Designing a minibinder for an SRPBCC family protein

The surface that this binder covers on its target, an SRPBCC family protein from Xanthomonadales, is mostly hydrophobic: a helical stretch rich in leucine, isoleucine and proline, beside a phenylalanine-glycine-proline loop. The 83-residue minibinder meets it mainly with its second and third helices.

Target sequence: MDINLHARQRCPGTIHQVFRCSVDPIGFPALFRGFGPIPALTQIELDQPLGVGVTRRVHSADGAMMLETVRAYDPPNRHAYTLRGIKAPLSWLVSAGHADWQFDASEQGTFVHWHYRFELTSPIIWPLAFPLLRLFMLTAMQRCLYALAHQSQLPSER

Starting binder sequence: SPSEEFLRSFGDAVDAAIAAARERSRDRGEPEEDFELPKAFARGSLLVARRIIREEPDPERGLRLARGIYDFMLEITRLYLNQ

Structure prediction before any mutation:
């Protein structure tokens, strides 16, 4: 049984700028600050160029290290990956997460749609997991996209 | 029984969490709709705990798992209400 979260944001930057900021292993952790039991990201370790099948190590403020494996990579329009290695207490509720970022150019910026599908460990915990993820994880995602909109403005000429 | 007493206490804590959310809504002028997810989480936690106690063959393990859910519900409620 799955829980699907959808976050959307219009960003003023170009599609290439927005995409670049969203996949930047150095800058992206500052954009995902978490909320409540959802920890902030602190570091992303990427040892090779992104592409389908590439795995990166994702560190969070609670000391956890998780693995993200790229499922789709079509710059500047799409980036999808699977998150595994979620730590307790969230691992009691979810076994894996499947993220899918879609980017569409518009006249004055970029529309970003971030879909996160969470696999539940059991259908029994749905009444607990659904409100928790919508309250905290969806909010963390929306705040991240809001930060992305600010970070991805046109680059300095310097 | 110990399980019935625990579930009654859990229900009382859920009621207290809902009452606290209502008081915050009144005190800050926030619409009650802003608290629907926290209330659903508290109620859902009790439903899950009740189902675990009913279905777990080992009553000690069932109660231990339900106490973990209770503690988690209290922590999340505290985090939410202190924003």
């Amino acid at each position: 049984m799955d829980i699907n979260l959808h976050a959307r944001q219009r960003c003023p930057g170009t599609i290439h700028q927005v995409f670049r900021c969203s996949v930047d292993p150095i800058g992206f952790p500052a954009l995902f600050r978490g909320f409540g039991p959802i920890p902030a990201l602190t570091q992303i370790e990427l040892d090779q160029p992104l592409g389908v099948g590439v795995t990166r190590r994702v560190h969070s403020a609670d000391g956890a290290m998780m693995l993200e494996t790229v499922r789709a990579y079509d710059p500047p329009n799409r980036h999808a990956y699977t998150l595994r290695g979620i730590k307790a207490p969230l691992s009691w509720l979810v076994s894996a997460g499947h993220a899918d970022w879609q980017f569409d150019a518009s006249e004055q910026g970029t529309f970003v749609h971030w879909h996160y599908r969470f696999e539940l460990t059991s259908p029994i915990i749905w009444p607990l997991a659904f409100p928790l993820l919508r309250l905290f994880m969806l909010t963390a995602m929306q705040r991240c996209l809001y930060a992305l909109a600010h970070q991805s403005q046109l680059p300095s000429e310097r | 029984s110990p399980s019935e007493e625990f579930l009654r206490s859990f229900g009382d804590a859920v009621d207290a969490a809902i009452a606290a959310a209502r008081e915050r809504s009144r005190d800050r002028g926030e619409p009650e709709e802003d608290f629907e997810l926290p209330k659903a989480f508290a109620r859902g936690s009790l439903l899950v705990a009740r189902r675990i106690i009913r279905e777990e063959p080992d009553p000690e393990r069932g109660l231990r798992l339900a106490r973990g859910i209770y503690d988690f519900m209290l922590e999340i409620t505290r985090l939410y209400l202190n924003q």

Every structure and binding outcome here is a computed prediction, with no laboratory measurement behind it. Each candidate carries one or more substitutions in the binder and is compared with the parent sequence, meaning the best design up to that point.

1. Should I expect p.Ser45Leu to leave binding to the target intact, or change it? Prediction: Change it, much for the worse. In the parent sequence, Ser45 on helix 2 only grazes target Leu128. The leucine candidate cannot be placed reliably on the target, so its contacts are unknown, but the position may have too little room for a larger side chain.

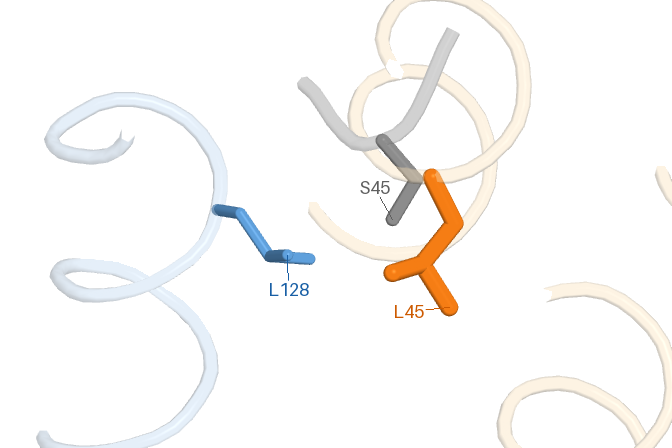
The p.Ser45Leu site beside target Leu128, with the old side chain gray, the new one orange and the target residue blue. Throughout, dashed lines are the polar contacts of just the one model drawn; some don't hold up in repeat predictions, and the text doesn't count them.

2. How is the thermodynamic favourability of binding affected by p.Ala40Gly? Prediction: It goes down. Binder Ala40, on helix 2, rests against target Pro131, and the glycine candidate has no dependable bound structure. Losing the methyl group plausibly removes a small hydrophobic contact and makes the helix more flexible.

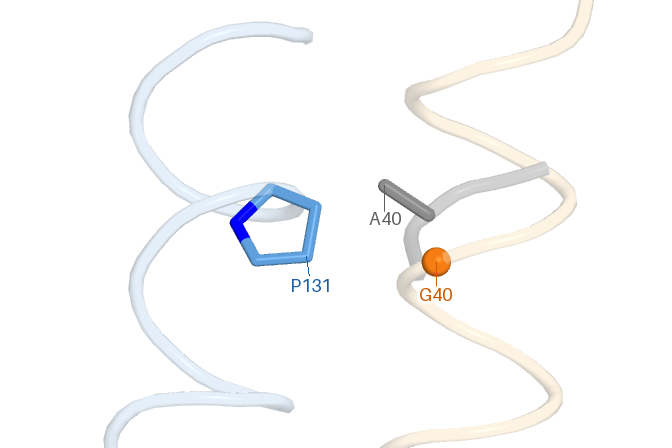
The p.Ala40Gly site with target Pro131.

3. In which direction do p.Ala40Leu, p.Arg51His and p.Ile69Pro shift affinity for the target? Prediction: Downward; affinity is expected to drop sharply. Binder Ala40 and Arg51 touch target Pro131 and Ile124 respectively, while binder Ile69 brushes target Leu128. How the candidate docks is uncertain. A proline within helix 3 could break its backbone hydrogen bonding, although none of these substitutions is tested alone.

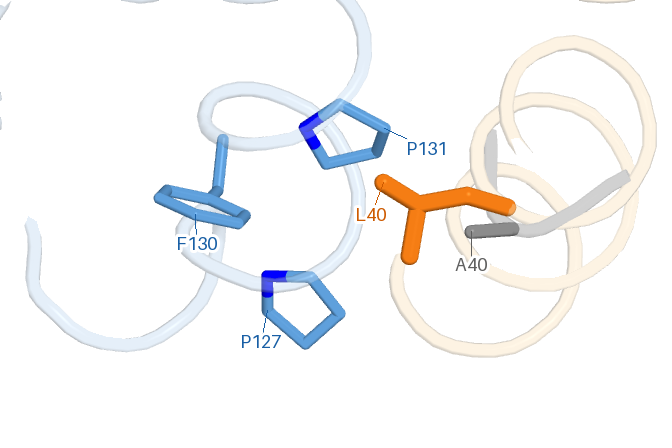
The p.Ala40Leu site, overlaid on the parent's pose, with target Pro127, Phe130 and Pro131.

4. Should I expect p.Ser45Phe to preserve binding, or change it? Prediction: Change it, greatly for the worse. An aromatic ring replaces the small serine near target Leu128, and no trustworthy complex emerges. Together with the leucine result, this suggests that a hydrophobic neighbour on the target is not enough to make a bulky hydrophobic side chain fit.

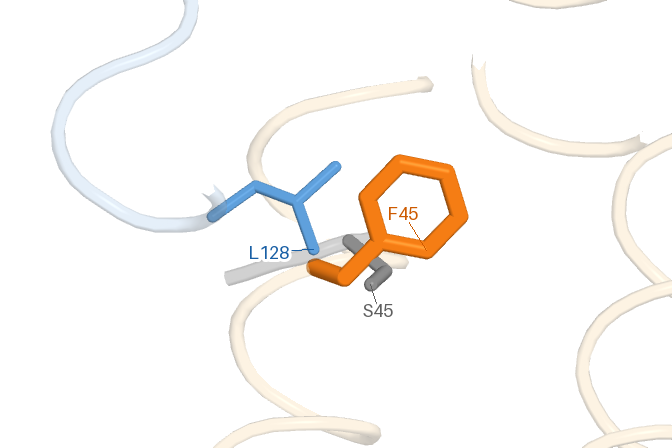
The p.Ser45Phe site with target Leu128.

5. What does p.Ile76Lys do to the thermodynamic favourability of binding? Prediction: It falls steeply. Binder Ile76, on helix 3, lies against target Pro37 and Phe136. The lysine's contacts cannot be assigned with confidence, but a long, charged side chain probably fares badly between nonpolar residues that offer it no compensating partner.

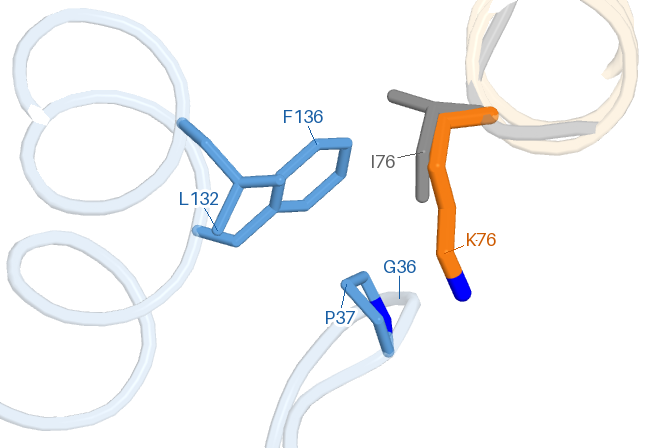
The p.Ile76Lys site, overlaid on the parent's pose, with target Gly36, Pro37, Leu132 and Phe136.

6. Which way does p.Phe72Lys shift affinity for the target? Prediction: Downward; a large drop is expected. Binder Phe72, on helix 3, nestles against target Leu128 and Leu132, whereas the candidate finds no convincing placement. The likely cost is twofold: the ring's hydrophobic packing disappears, and a charge enters an oily patch.

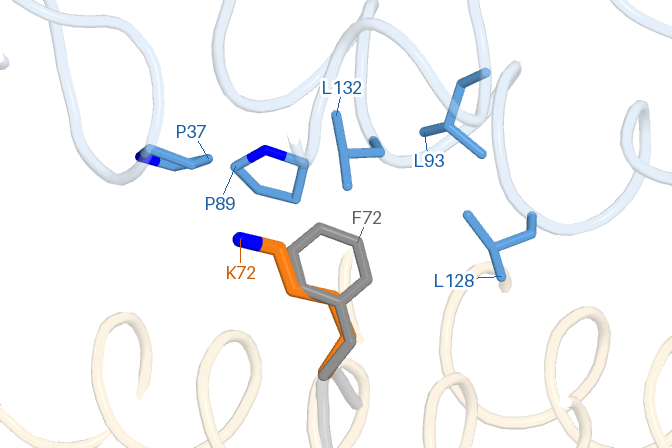
The p.Phe72Lys site, overlaid on the parent's pose, with target Pro37, Pro89, Leu93, Leu128 and Leu132.

7. Should I expect p.Leu37Arg, p.Ala40Gly and p.Phe72Lys to leave binding intact, or change it? Prediction: Change it, much for the worse. Binder Leu37, on helix 2, contacts target Pro131, Arg134 and Leu135, so an arginine there might meet a like charge. The candidate's binding mode is unresolved, however, and the other two substitutions are each unfavourable alone, so the arginine's own effect is unknown.

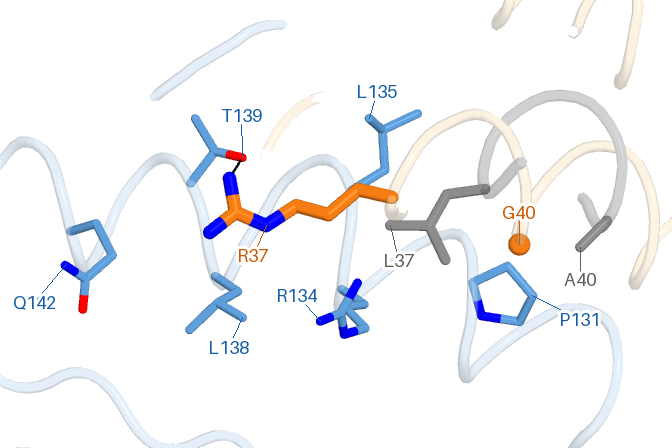
The p.Leu37Arg and p.Ala40Gly sites, with target residues including Pro131, Arg134 and Leu135.

8. How is the favourability of binding affected by p.Leu37Phe, p.Arg51Ile and p.Glu55Leu? Prediction: It goes down. Binder Leu37 sits among target Pro131, Arg134 and Leu135. Farther along helix 2, Arg51 meets target Ile124, which binder Glu55 only skims. The helix becomes more hydrophobic, but without a reliable model of the new complex, contacts cannot explain the loss.

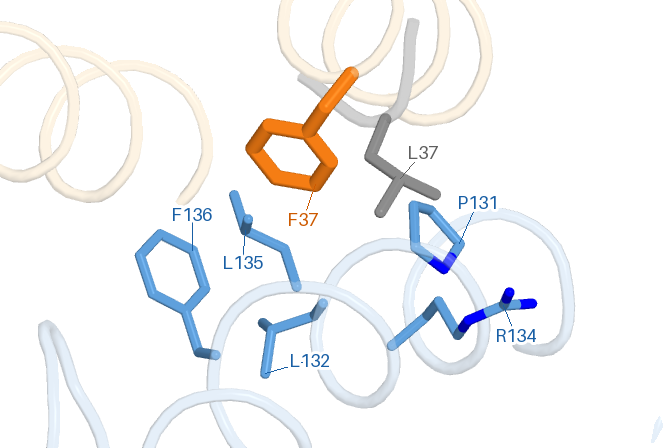
The p.Leu37Phe site, with target residues including Pro131, Arg134 and Leu135.

9. In which direction do p.Arg26Asp and p.Leu79Lys shift affinity? Prediction: Upward; affinity is expected to rise greatly. On helix 3, Leu79 touches target Gly36, and its lysine replacement lies against target Pro37. Binder position 26, on helix 1, has no lasting target contact before or after. Lysine may suit this loop by packing its carbon chain while leaving its charge in water, but so small a contact change neither explains the gain nor shows which substitution supplies it. Both enter the parent sequence.

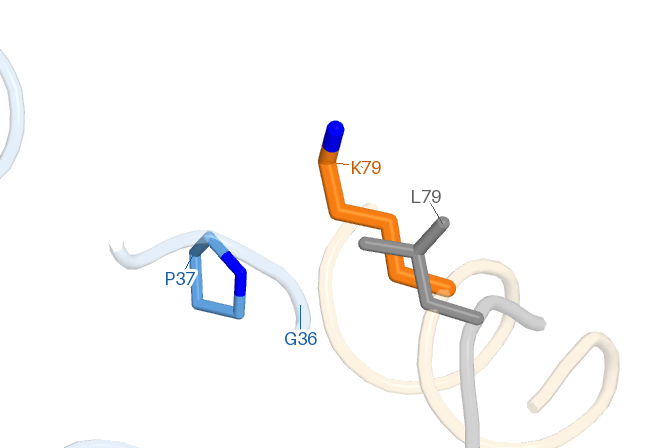
The p.Leu79Lys site with target Gly36 and Pro37.

10. Should I expect p.Phe41Leu, p.Ser45Glu and p.Phe72His to preserve binding, or change it? Prediction: Change it, severely for the worse. Binder Phe41 covers target Leu128, Pro131 and Leu132, with binder Ser45 at the edge of that patch. In this parent sequence, Phe72 reaches target Pro89, Leu93, Leu128 and Leu132. The candidate's placement is doubtful. Bringing glutamate and histidine to such a nonpolar surface may be costly, though the three effects cannot be separated.

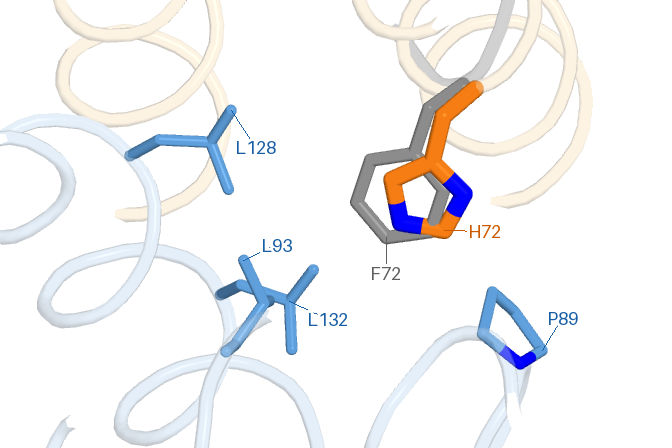
The p.Phe72His site, overlaid on the parent's pose, with target Pro89, Leu93, Leu128 and Leu132.

11. How is the thermodynamic favourability of binding affected by p.Ile76Ser? Prediction: It goes up. Serine keeps the isoleucine's contact with target Pro37 but gives up target Leu132 and Phe136. Binder Phe41 now reaches target Phe136, binder Phe72 trades target Leu93 and Leu128 for Pro37 and Leu90, and binder Val48 leaves target Ile124. A small, neutral side chain may let the binder's aromatic rings settle better, which the long, charged lysine presumably cannot. The substitution is carried forward.

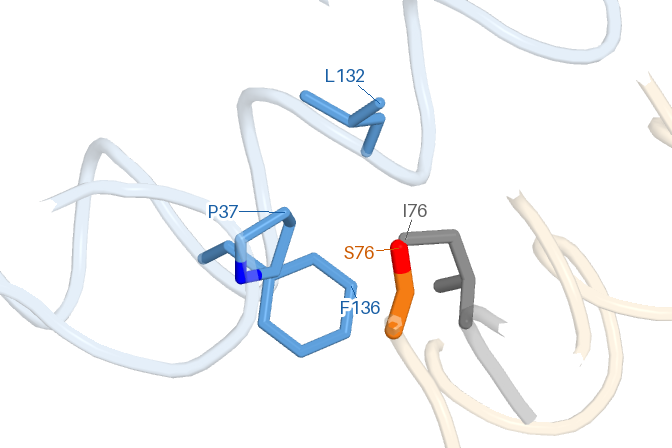
The p.Ile76Ser site with target Pro37, Leu132 and Phe136.

12. Which way do p.Glu23Arg, p.Pro38Val and p.Gln83Asp shift affinity? Prediction: Upward; modelled affinity rises. At the binder's C terminus, Asp83 stays against target Phe35 and exchanges glutamine's hydrogen bond to the target Gly36 backbone for a salt bridge with target Arg143. Binder Val38 touches target Leu135, as proline does, and may make helix 2 more regular. Position 23, on helix 1, has no persistent target contact either way. Elsewhere, binder Glu33 gains a salt bridge with target Arg134, binder Asp34 and Ser45 settle against target Leu135 and Leu128 respectively, and binder Val48 loses target Pro127. The charge pairs plausibly help, but the credit belongs to the set, and all three substitutions are kept.

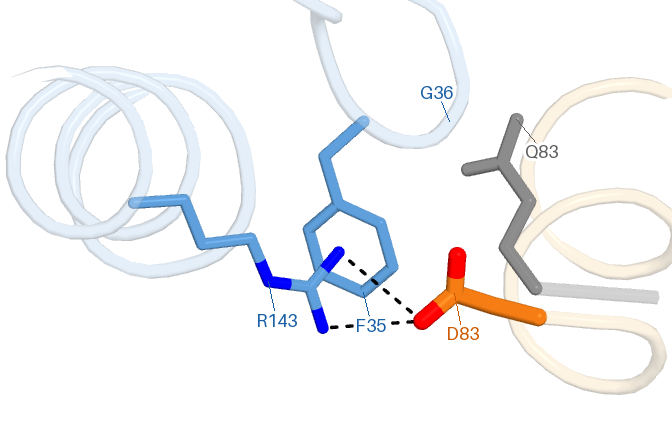
The p.Gln83Asp site with target Phe35, Gly36 and Arg143.

13. Should I expect p.Leu37Ala and p.Ala40Leu to leave binding intact, or change it? Prediction: Change it, much for the worse. Shortened to alanine, binder position 37 loses target Pro131 and Arg134 and retains only Leu135, which binder Asp34 no longer touches. Binder Leu40 reaches just target Pro131, as alanine already does. Added bulk at one position apparently cannot replace the packing removed at the other.

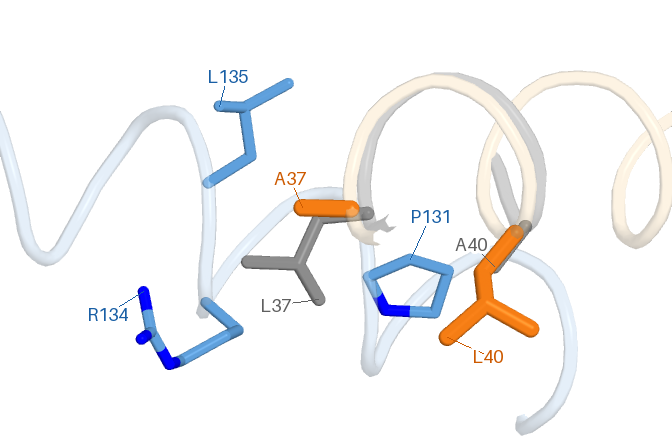
The p.Leu37Ala and p.Ala40Leu sites with target Pro131, Arg134 and Leu135.

14. What does p.Phe41Val do to the favourability of binding? Prediction: It is essentially unaffected. In the middle of helix 2, valine keeps target Pro131 and Leu132 but loses target Leu128 and Phe136. Binder Ser45 also leaves target Leu128, while binder Ile69 and Phe72 take up contact with it, which may compensate. The parent sequence keeps Phe41.

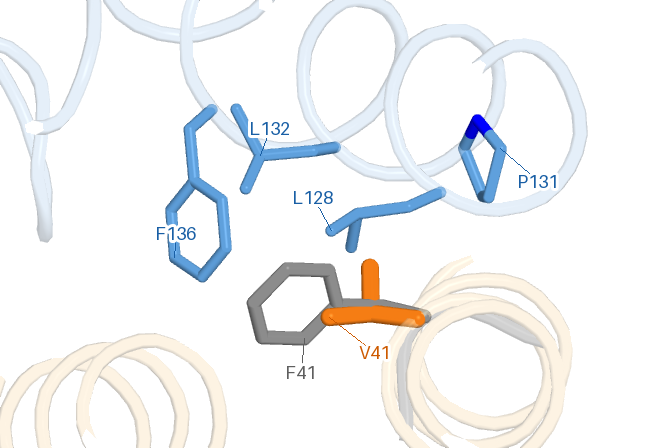
The p.Phe41Val site with target Leu128, Pro131, Leu132 and Phe136.

15. In which direction do p.Val38Leu, p.Ser76Asn and p.Lys79Arg shift affinity? Prediction: Neither direction; computed affinity is about the same. The new side chains keep their predecessors' target partners, Leu135, Pro37 and Gly36 respectively. Binder Arg79 adds a hydrogen bond to the target Gly36 backbone, and binder Ser45 loses target Leu128. These conservative substitutions seem to be tolerated as a group, but they are not carried forward.

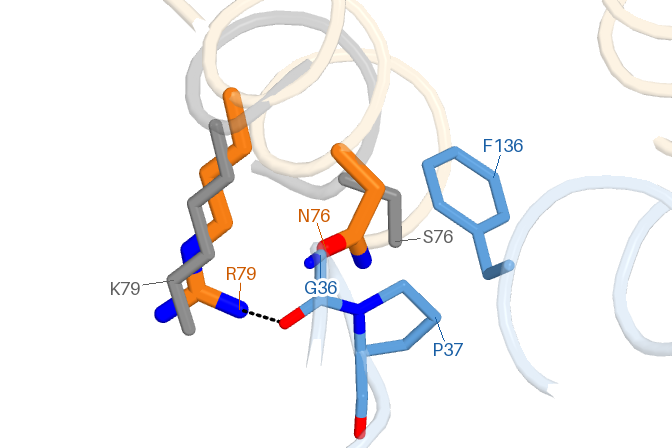
The p.Ser76Asn and p.Lys79Arg sites with target Gly36, Pro37 and Phe136.

16. Should I expect p.Ala40Trp and p.Val48Ile to preserve binding, or change it? Prediction: Change it, greatly for the worse. Tryptophan retains target Pro131, adds target Trp126 and Phe130, and hydrogen-bonds to the target Pro127 backbone. Isoleucine retains target Ile125 and adds target Leu128, which binder Ser45 loses. The added contacts do not account for the decline. One possibility is that the extra bulk disturbs the seating of helix 2.

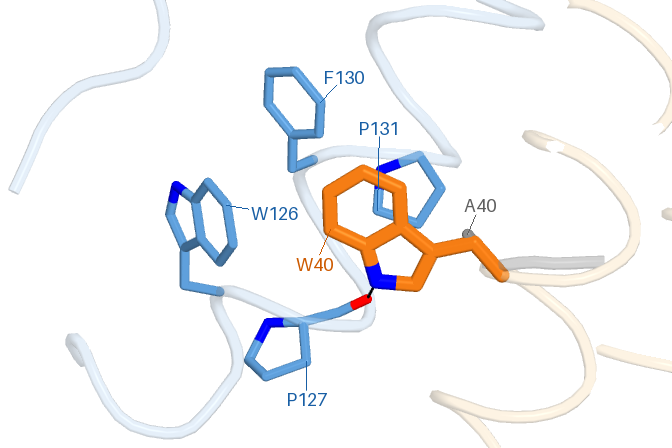
The p.Ala40Trp site with target Trp126, Pro127, Phe130 and Pro131.

17. How is the thermodynamic favourability of binding affected by p.Arg51Gln? Prediction: It stays about the same. Binder Arg51 leans on target Ile124, whereas glutamine hardly reaches it. This contact, toward the end of helix 2, therefore seems to contribute little. Arg51 remains in the parent sequence.

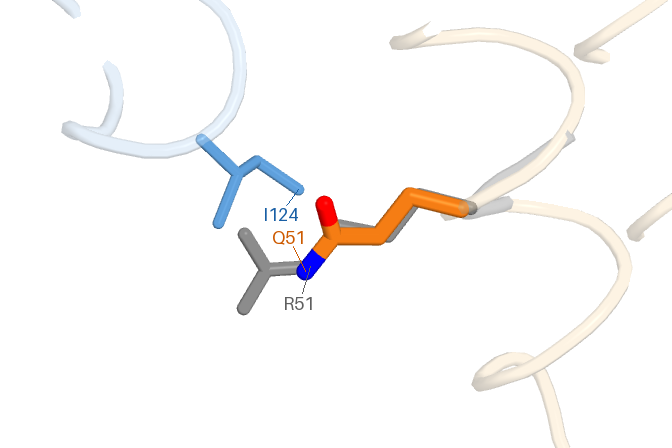
The p.Arg51Gln site with target Ile124.

18. Which way do p.Ser45Asp and p.Lys79Phe shift affinity? Prediction: Downward; a steep drop is expected. In the parent sequence, Ser45 rests on target Leu128 and binder Lys79 on target Gly36. The candidate yields no credible bound arrangement. A carboxylate beside leucine is a plausible cause, in keeping with the other larger replacements for Ser45, but the phenylalanine may also contribute.

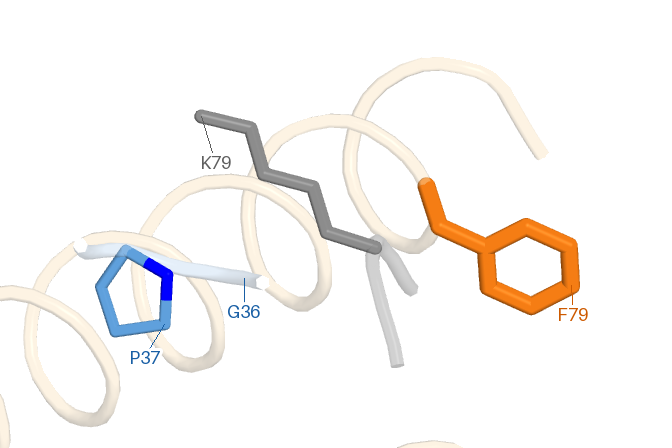
The p.Lys79Phe site, overlaid on the parent's pose, with target Gly36 and Pro37.

The best design overall is candidate 12, which carries p.Glu23Arg, p.Arg26Asp, p.Pro38Val, p.Ile76Ser, p.Leu79Lys and p.Gln83Asp. It is predicted to bind far better than the starting design, and its interface is modelled with confidence.

Final binder sequence: SPSEEFLRSFGDAVDAAIAAARRRSDDRGEPEEDFELVKAFARGSLLVARRIIREEPDPERGLRLARGIYDFMLESTRKYLND

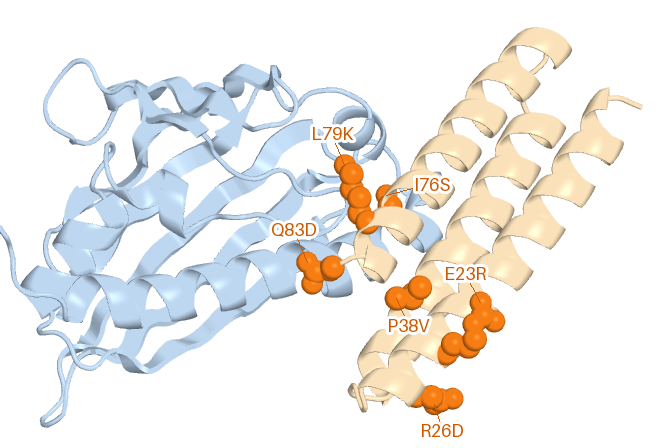
The whole final complex, with the target pale blue, the binder pale orange and the side chains that differ from the start as orange spheres.

Against this target, the predictions favour a hydrophobic centre. Binder Leu37 lies over target Pro131 and Leu135, and binder Phe72 sits among target prolines and leucines. Binder position 41 accepts either phenylalanine or valine, while binder Val38, Val48 and Tyr80 extend the packing. Small side chains are favoured in between: alanine at binder position 40 and serine at 45 and 76, with asparagine tolerated at 76 in one combination.

At the rim, the favoured designs have lysine or arginine at binder position 79, beside the target loop, and acidic binder residues Glu33 and Asp83 paired with target Arg134 and Arg143, although none of these is tested alone. The predictions argue against lysine at binder positions 72 and 76, glycine at 40 and bulk at 45. On evidence from combined substitutions only, they also discourage an acidic side chain at 45, a large one at 40 and replacing binder Leu37.